Designing a minibinder for a YopX domain protein

The target was the YopX protein domain-containing protein from Sphingobacterium haloxyli.

Target sequence: MKLSEYALKNWNGRNIITTISFKEIKILLLDVNQNMITWELLKNLLAIDSNGNIVWIADLPDSEMFGYYLEIKLNENQLLAWIGGTLCTIDPNTGELLKQQFVK

Starting binder sequence: SEEKRELRAYIKEFQEGVAKTMLYYAEKEDDPEVRALYLRIAEIYQLPVVDEAARAELNALADQIFALVGNPHALQSMKNPVKAIKYLVDKLNA

All structures and binding outcomes described here came from computer prediction, and none was measured.

The first design, p.Lys28Leu + p.Tyr87Phe, came out ahead of the starting binder in the prediction and became the current lead. Binder Leu28 lay against target Phe102, as the lysine had, offering the ring a wholly nonpolar neighbor. Binder Phe87 stayed beside target Asn35 but lost the tyrosine's contact with Met36. This design alone could not show which swap mattered.

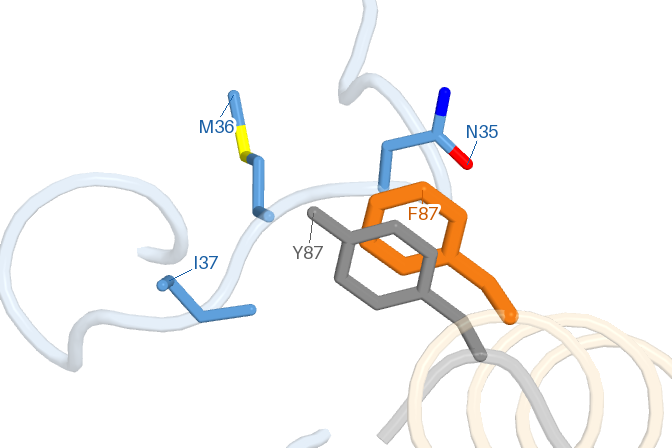
The p.Tyr87Phe swap near target Asn35, Met36 and Ile37, with the old side chain in gray, the new one in orange and target residues in blue. Each close-up shows one of several predicted models, with close polar atoms joined by dashes; a bond that most other predictions lack is treated as absent in the text.

With p.Tyr38Arg + p.Pro81Lys, predicted affinity fell sharply, and neither swap was kept. Binder Lys81 formed a salt bridge with target Glu64, where proline had made no lasting contact. However, Arg38 found no steady partner, whereas the tyrosine had grazed target Lys104, and binder Val69 and Asn71 both let go of that lysine. Disturbance around the target's C-terminus may have outweighed the new charge pair.

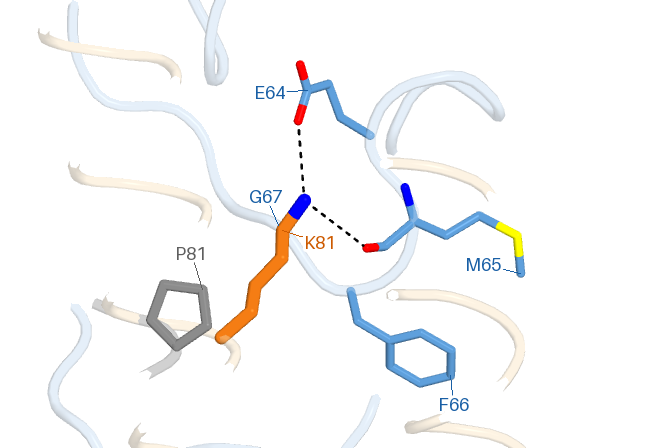
The p.Pro81Lys swap beside target Glu64, Met65, Phe66 and Gly67.

The swap p.Phe87Tyr scored level with the current lead, which stayed in place. Either ring rested against target Asn35, so the hydroxyl seemed unimportant. This pointed to Leu28 as the likelier source of the first design's gain.

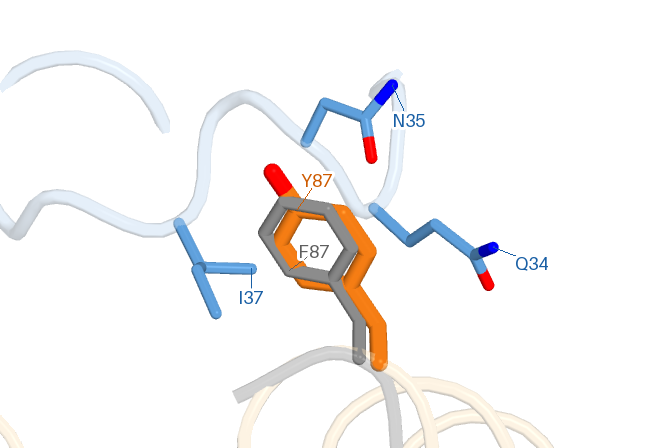
The p.Phe87Tyr swap with target Gln34, Asn35 and Ile37.

The pair p.Phe14Gln + p.Asn80Ile was expected to hurt badly and was dropped. Binder Gln14 still met target Phe66, but with a polar amide in place of an aromatic ring. Binder Tyr10 and Glu13 lost touch with Phe66, although Val18 reached it. Ile80 lay against target Tyr68 but could not make the asparagine's hydrogen bond. Either change could have been costly.

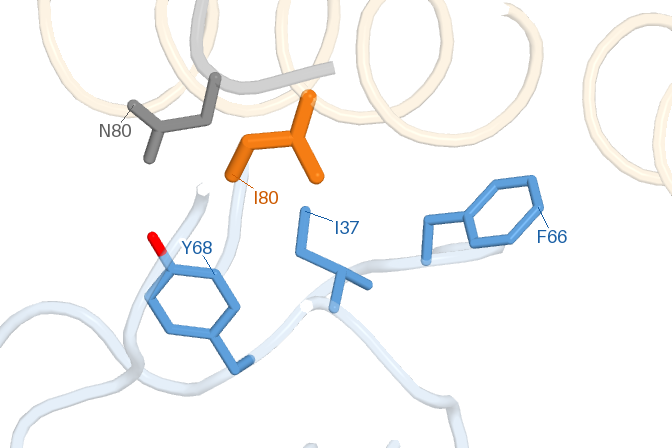
The p.Asn80Ile swap with target Ile37, Phe66 and Tyr68.

The design p.Gln76Pro + p.Phe87Leu came out far behind in the prediction and was discarded. The contacts offered no explanation, since binder position 76 still touched target Leu70 and position 87 still touched Asn35. Proline lacks a backbone amide hydrogen and may have strained the binder's fourth helix, though the loss of the ring at 87 could also have contributed.

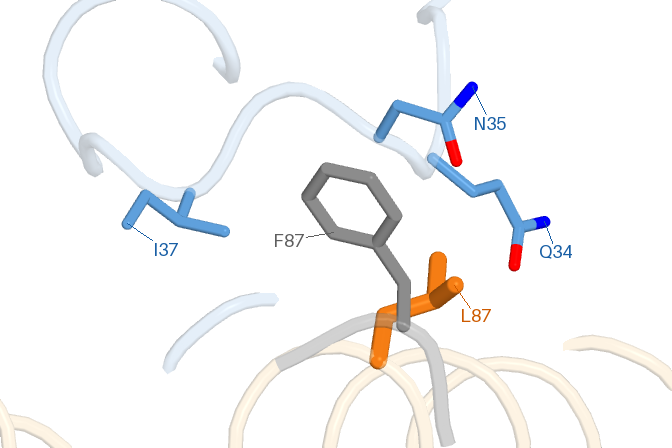
The p.Phe87Leu swap near target Gln34, Asn35 and Ile37.

Predicted affinity held steady with p.Asn71Ser + p.Phe87Tyr, so the current lead remained. Binder Ser71 preserved the hydrogen bond to the backbone of target Lys104 while giving up the asparagine's packing there, and Tyr87 reached target Gln34 as well as Asn35. A small polar side chain apparently sufficed in this binder loop.

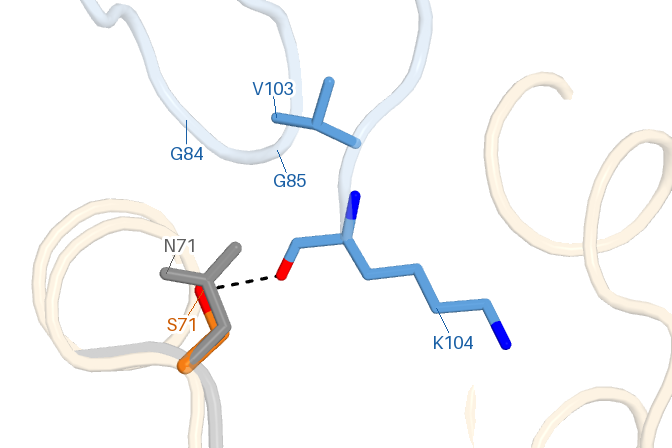
The p.Asn71Ser swap with target Gly84, Gly85, Val103 and Lys104.

The design p.Leu28Lys + p.Tyr38Arg scored above the current lead and replaced it. The restored binder Lys28 still lay against target Phe102. This time Arg38 hydrogen-bonded to the backbone of target Lys104, while binder Asn71 lost its own bond there. Arginine's long, positive side chain is well suited to reaching backbone oxygens at the end of a chain. Binder Tyr25 also gained contacts with target Gly85 and Thr86, so the benefit could not be assigned to one interaction.

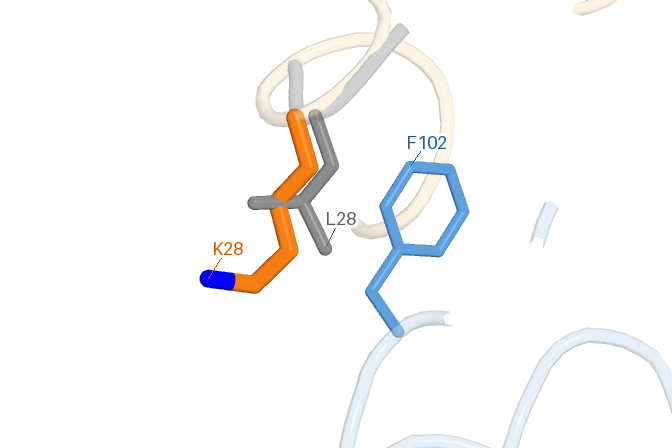
The p.Leu28Lys swap next to target Phe102.

On its own, p.Pro81Lys was expected to enhance affinity, and it joined the current lead. Where proline had offered no steady contact, binder Lys81 made a salt bridge with target Glu64 and a hydrogen bond to the backbone of Met65. A positive charge suited this acidic loop, and removing a proline may also have eased the binder's helix. Notably, this sequence differed from the much poorer second design only in having lysine instead of leucine at position 28. The value of a swap evidently depended on the residues accompanying it.

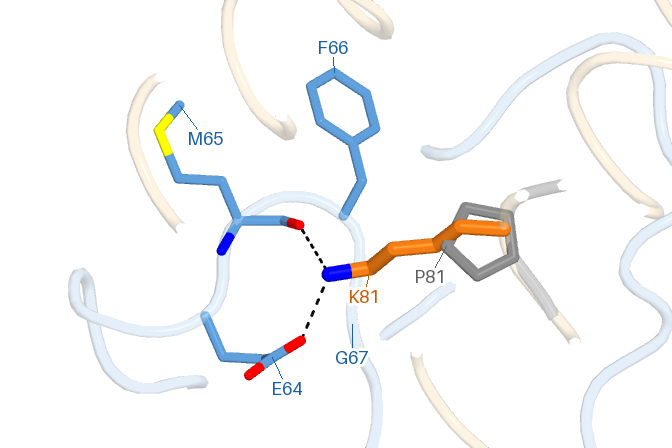
The p.Pro81Lys swap with target Glu64, Met65, Phe66 and Gly67.

The pair p.Tyr10Phe + p.Lys28His was expected neither to help nor to hurt, and was not adopted. Binder Phe10 touched target Ile37 and Phe66 just as tyrosine had, and His28 took over the contact with target Phe102. Neither the hydroxyl at 10 nor the lysine itself at 28 appeared essential.

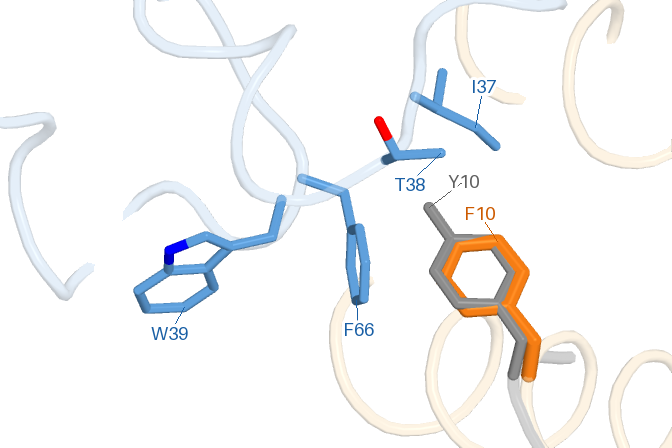
The p.Tyr10Phe swap among target Ile37, Thr38, Trp39 and Phe66.

Predicted affinity fell steeply with p.Phe14Leu + p.Thr21Ile, and the current lead stood. Binder Leu14 still touched target Phe66, but without a ring. Ile21 sat against target Ser63 and Glu64, yet lacked the hydroxyl with which threonine had bonded to the Met65 backbone. Binder Lys20 and Lys81 lost their Met65 contacts too. A looser hold on this target loop was a plausible cause, though the two swaps were not separated.

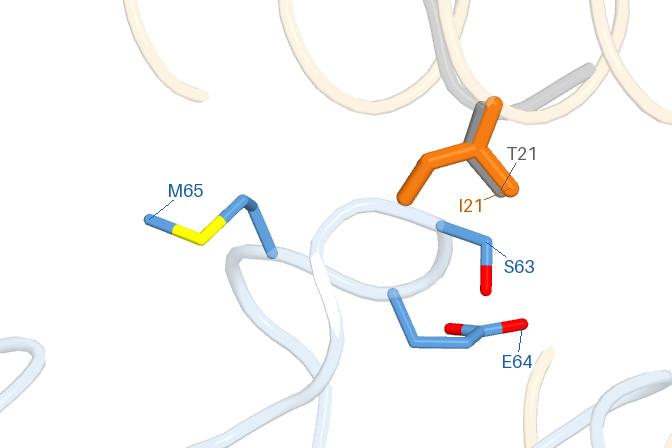
The p.Thr21Ile swap beside target Ser63, Glu64 and Met65.

The design p.Tyr10Ile + p.His73Tyr scored about the same as the current lead and was set aside. Binder Ile10 retained target Ile37 but no longer reached Phe66. Tyr73 reproduced the histidine's packing against target Leu70, Glu71 and Trp82, along with its hydrogen bond to Glu71. Both residues combine a flat ring with a polar group, which probably made them interchangeable on this strand surface.

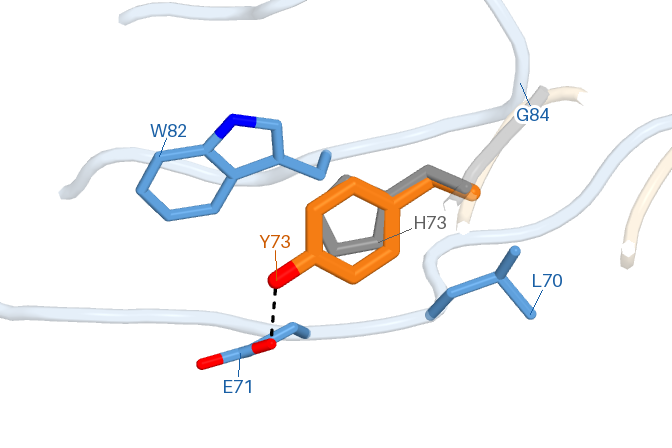
The p.His73Tyr swap with target Leu70, Glu71, Trp82 and Gly84.

The swap p.Phe14Tyr left predicted affinity essentially unchanged and was not carried forward. Binder Tyr14 rested on target Phe66 as phenylalanine had. Both designs that removed the ring here had fared much worse, which suggested a preference for an aromatic residue, although each had included a second swap.

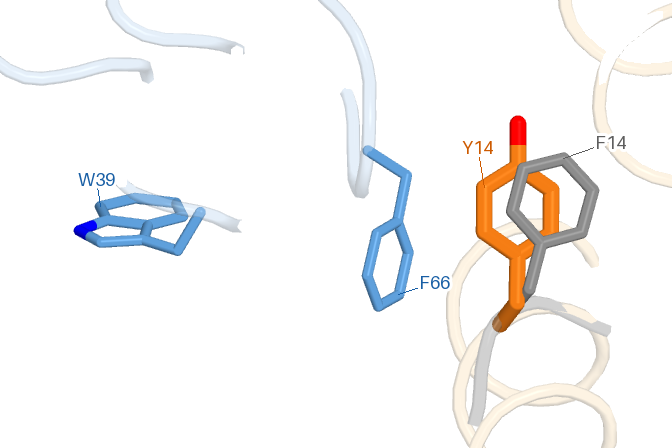
The p.Phe14Tyr swap near target Trp39 and Phe66.

With p.Val69Tyr + p.Asn80Gln, the prediction came out even, and the current lead was retained. Binder Tyr69 stayed against target Lys104, although binder Glu29 lost its salt bridge to that residue. Gln80 kept the hydrogen bond to target Tyr68 and also leaned on it. Unlike the earlier isoleucine, glutamine preserved the amide, which may be what this site needed.

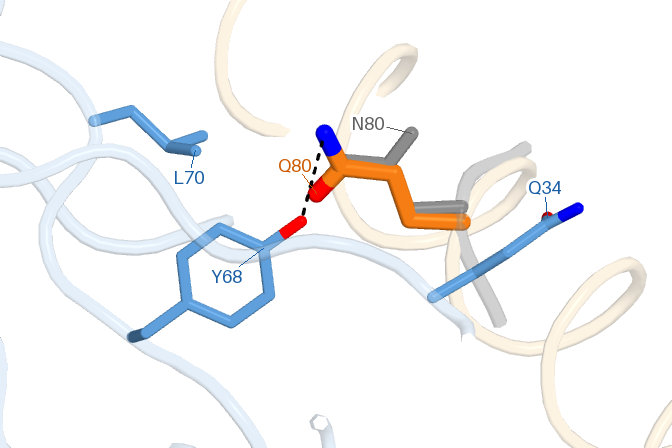
The p.Asn80Gln swap with target Gln34, Tyr68 and Leu70.

The pair p.Lys28His + p.Leu88Ile scored on a par with the current lead and was not kept. Binder His28 again met target Phe102, while Ile88 lost the leucine's faint contact with target Ile37. Binder Tyr25 shed some contacts with target Ser63, Gly85 and Thr86, with no evident net cost.

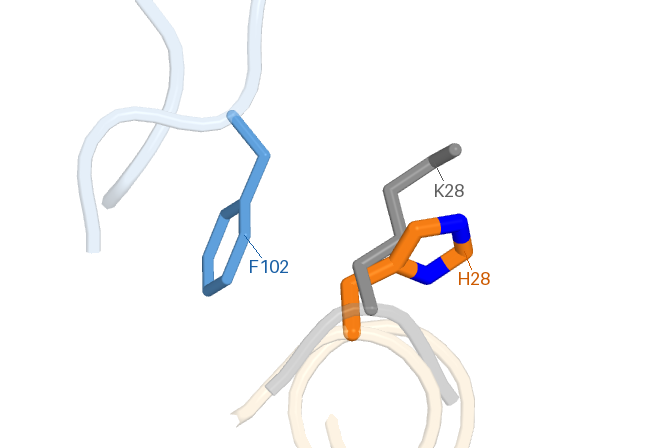
The p.Lys28His swap beside target Phe102.

The single swap p.Asn71Leu was expected to reduce affinity and was rejected. In the current lead, binder Asn71 hydrogen-bonded to the backbone of target Val103 and lay against Lys104. Leucine touched both residues but could form no such bond. Together with the tolerated serine, this suggested that the exposed target backbone needed a polar partner more than extra nonpolar contact.

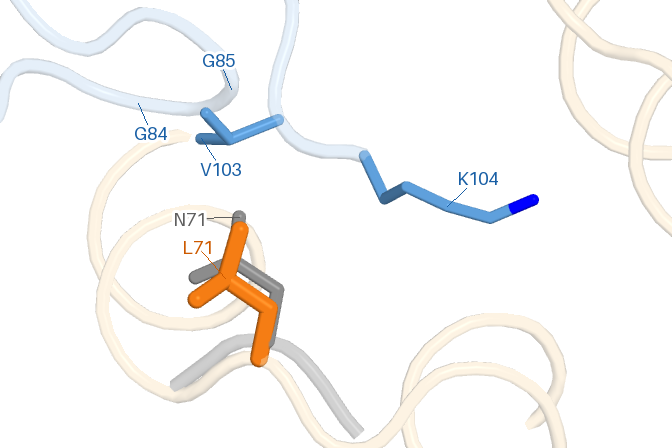
The p.Asn71Leu swap with target Gly84, Gly85, Val103 and Lys104.

Predicted affinity hardly moved with p.Asp30Asn + p.Ala84Asp, and neither swap was adopted. Neutralizing binder Asp30 removed its salt bridge with target Lys104, perhaps cheaply because binder Glu29 supplied another. Asp84 only skimmed target Gln34 and Ile37, much as alanine had skimmed Gln34.

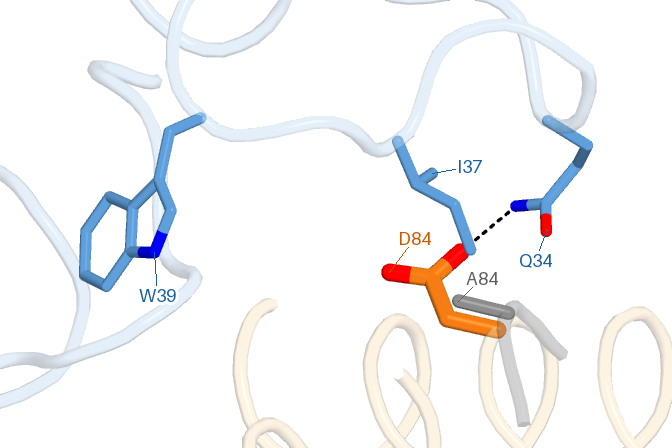
The p.Ala84Asp swap near target Gln34, Ile37 and Trp39.

The design p.Val69Thr + p.Phe87Tyr came out neither ahead nor behind in the prediction, leaving the current lead intact. Binder Thr69 made only a glancing contact with target Lys104, while Tyr87 spread across target Gln34, Asn35 and Ile37. Once again, tyrosine at 87 brought no detectable net gain.

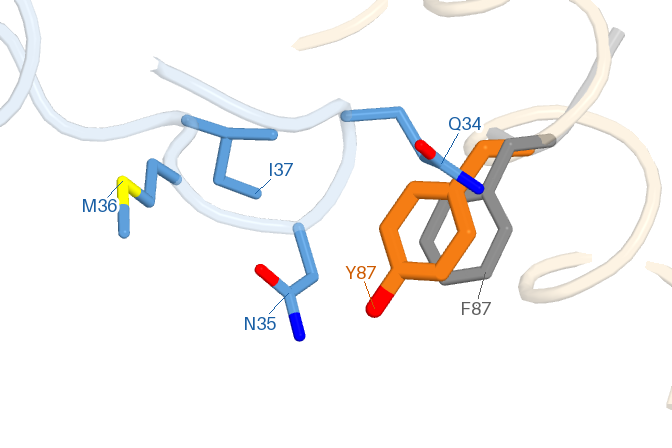
The p.Phe87Tyr swap with target Gln34, Asn35, Met36 and Ile37.

Taken alone, p.Tyr10Ile was expected to make little difference, and it was not retained. Binder Ile10 lost target Phe66 and only brushed Ile37, while binder Glu13 came into contact with Phe66. The ring at position 10 therefore seemed dispensable.

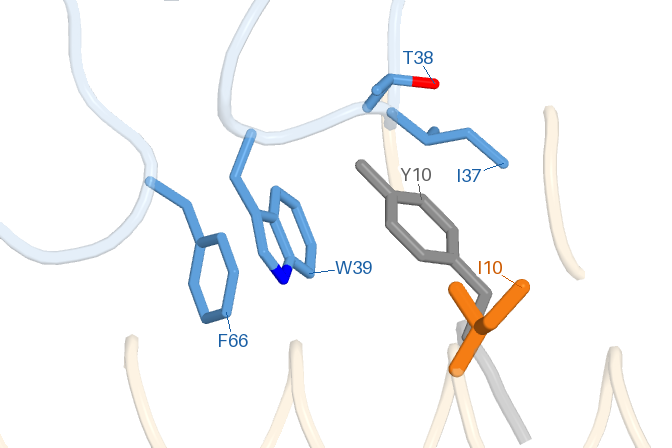
The p.Tyr10Ile swap with target Ile37, Thr38, Trp39 and Phe66.

The swap p.Val69Ile scored alongside the current lead and did not displace it. Binder Ile69 lay against target Lys104 just as valine had, and its additional carbon found no new partner.

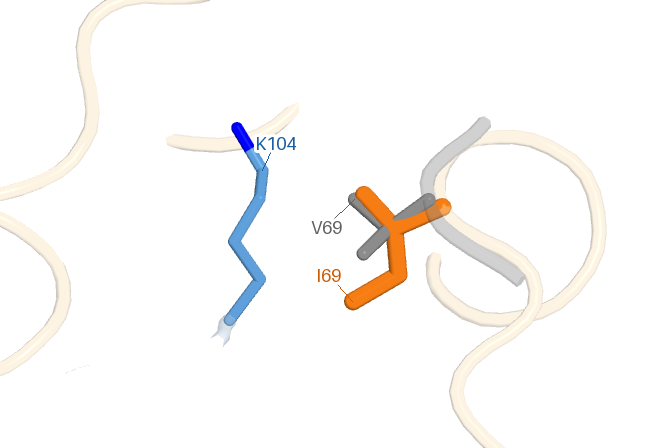
The p.Val69Ile swap next to target Lys104.

The best design overall was the eighth, which differed from the starting binder by p.Tyr38Arg + p.Pro81Lys + p.Tyr87Phe. It came out far ahead of the start in the prediction, with a confidently modelled interface.

Final binder sequence: SEEKRELRAYIKEFQEGVAKTMLYYAEKEDDPEVRALRLRIAEIYQLPVVDEAARAELNALADQIFALVGNPHALQSMKNKVKAIKFLVDKLNA

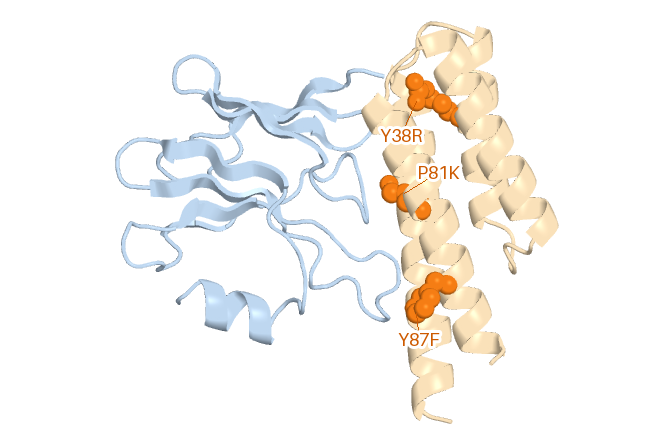
The final complex, with the target in pale blue, the binder in pale orange and the side chains that differ from the start as orange spheres.

The predictions favored a firm hold on the target loop from Ser63 to Tyr68. That meant lysine at binder position 81 for Glu64 and, on the less direct evidence of paired swaps, an aromatic ring at 14 for Phe66, threonine at 21 for the Met65 backbone and an amide at 80 for Tyr68. Binder Tyr25, which was never varied, linked this loop to target Gly85, Thr86 and Phe102. Histidine or tyrosine at binder position 73 suited the strand surface of target Leu70, Glu71 and Trp82.

At the target's C-terminus, the predictions favored hydrogen bonds to the backbone, from arginine at binder position 38 and a small polar residue at 71, with lysine or histidine at 28 against target Phe102. Binder positions 10 and 69 tolerated varied side chains, and either phenylalanine or tyrosine served at 87. The predictions argued against leucine at 71, and against leucine at 28 when Arg38 and Lys81 were both present. More tentatively, they disfavored proline at 76, nonpolar replacements at 21 and 80, and loss of the ring at 14 or 87.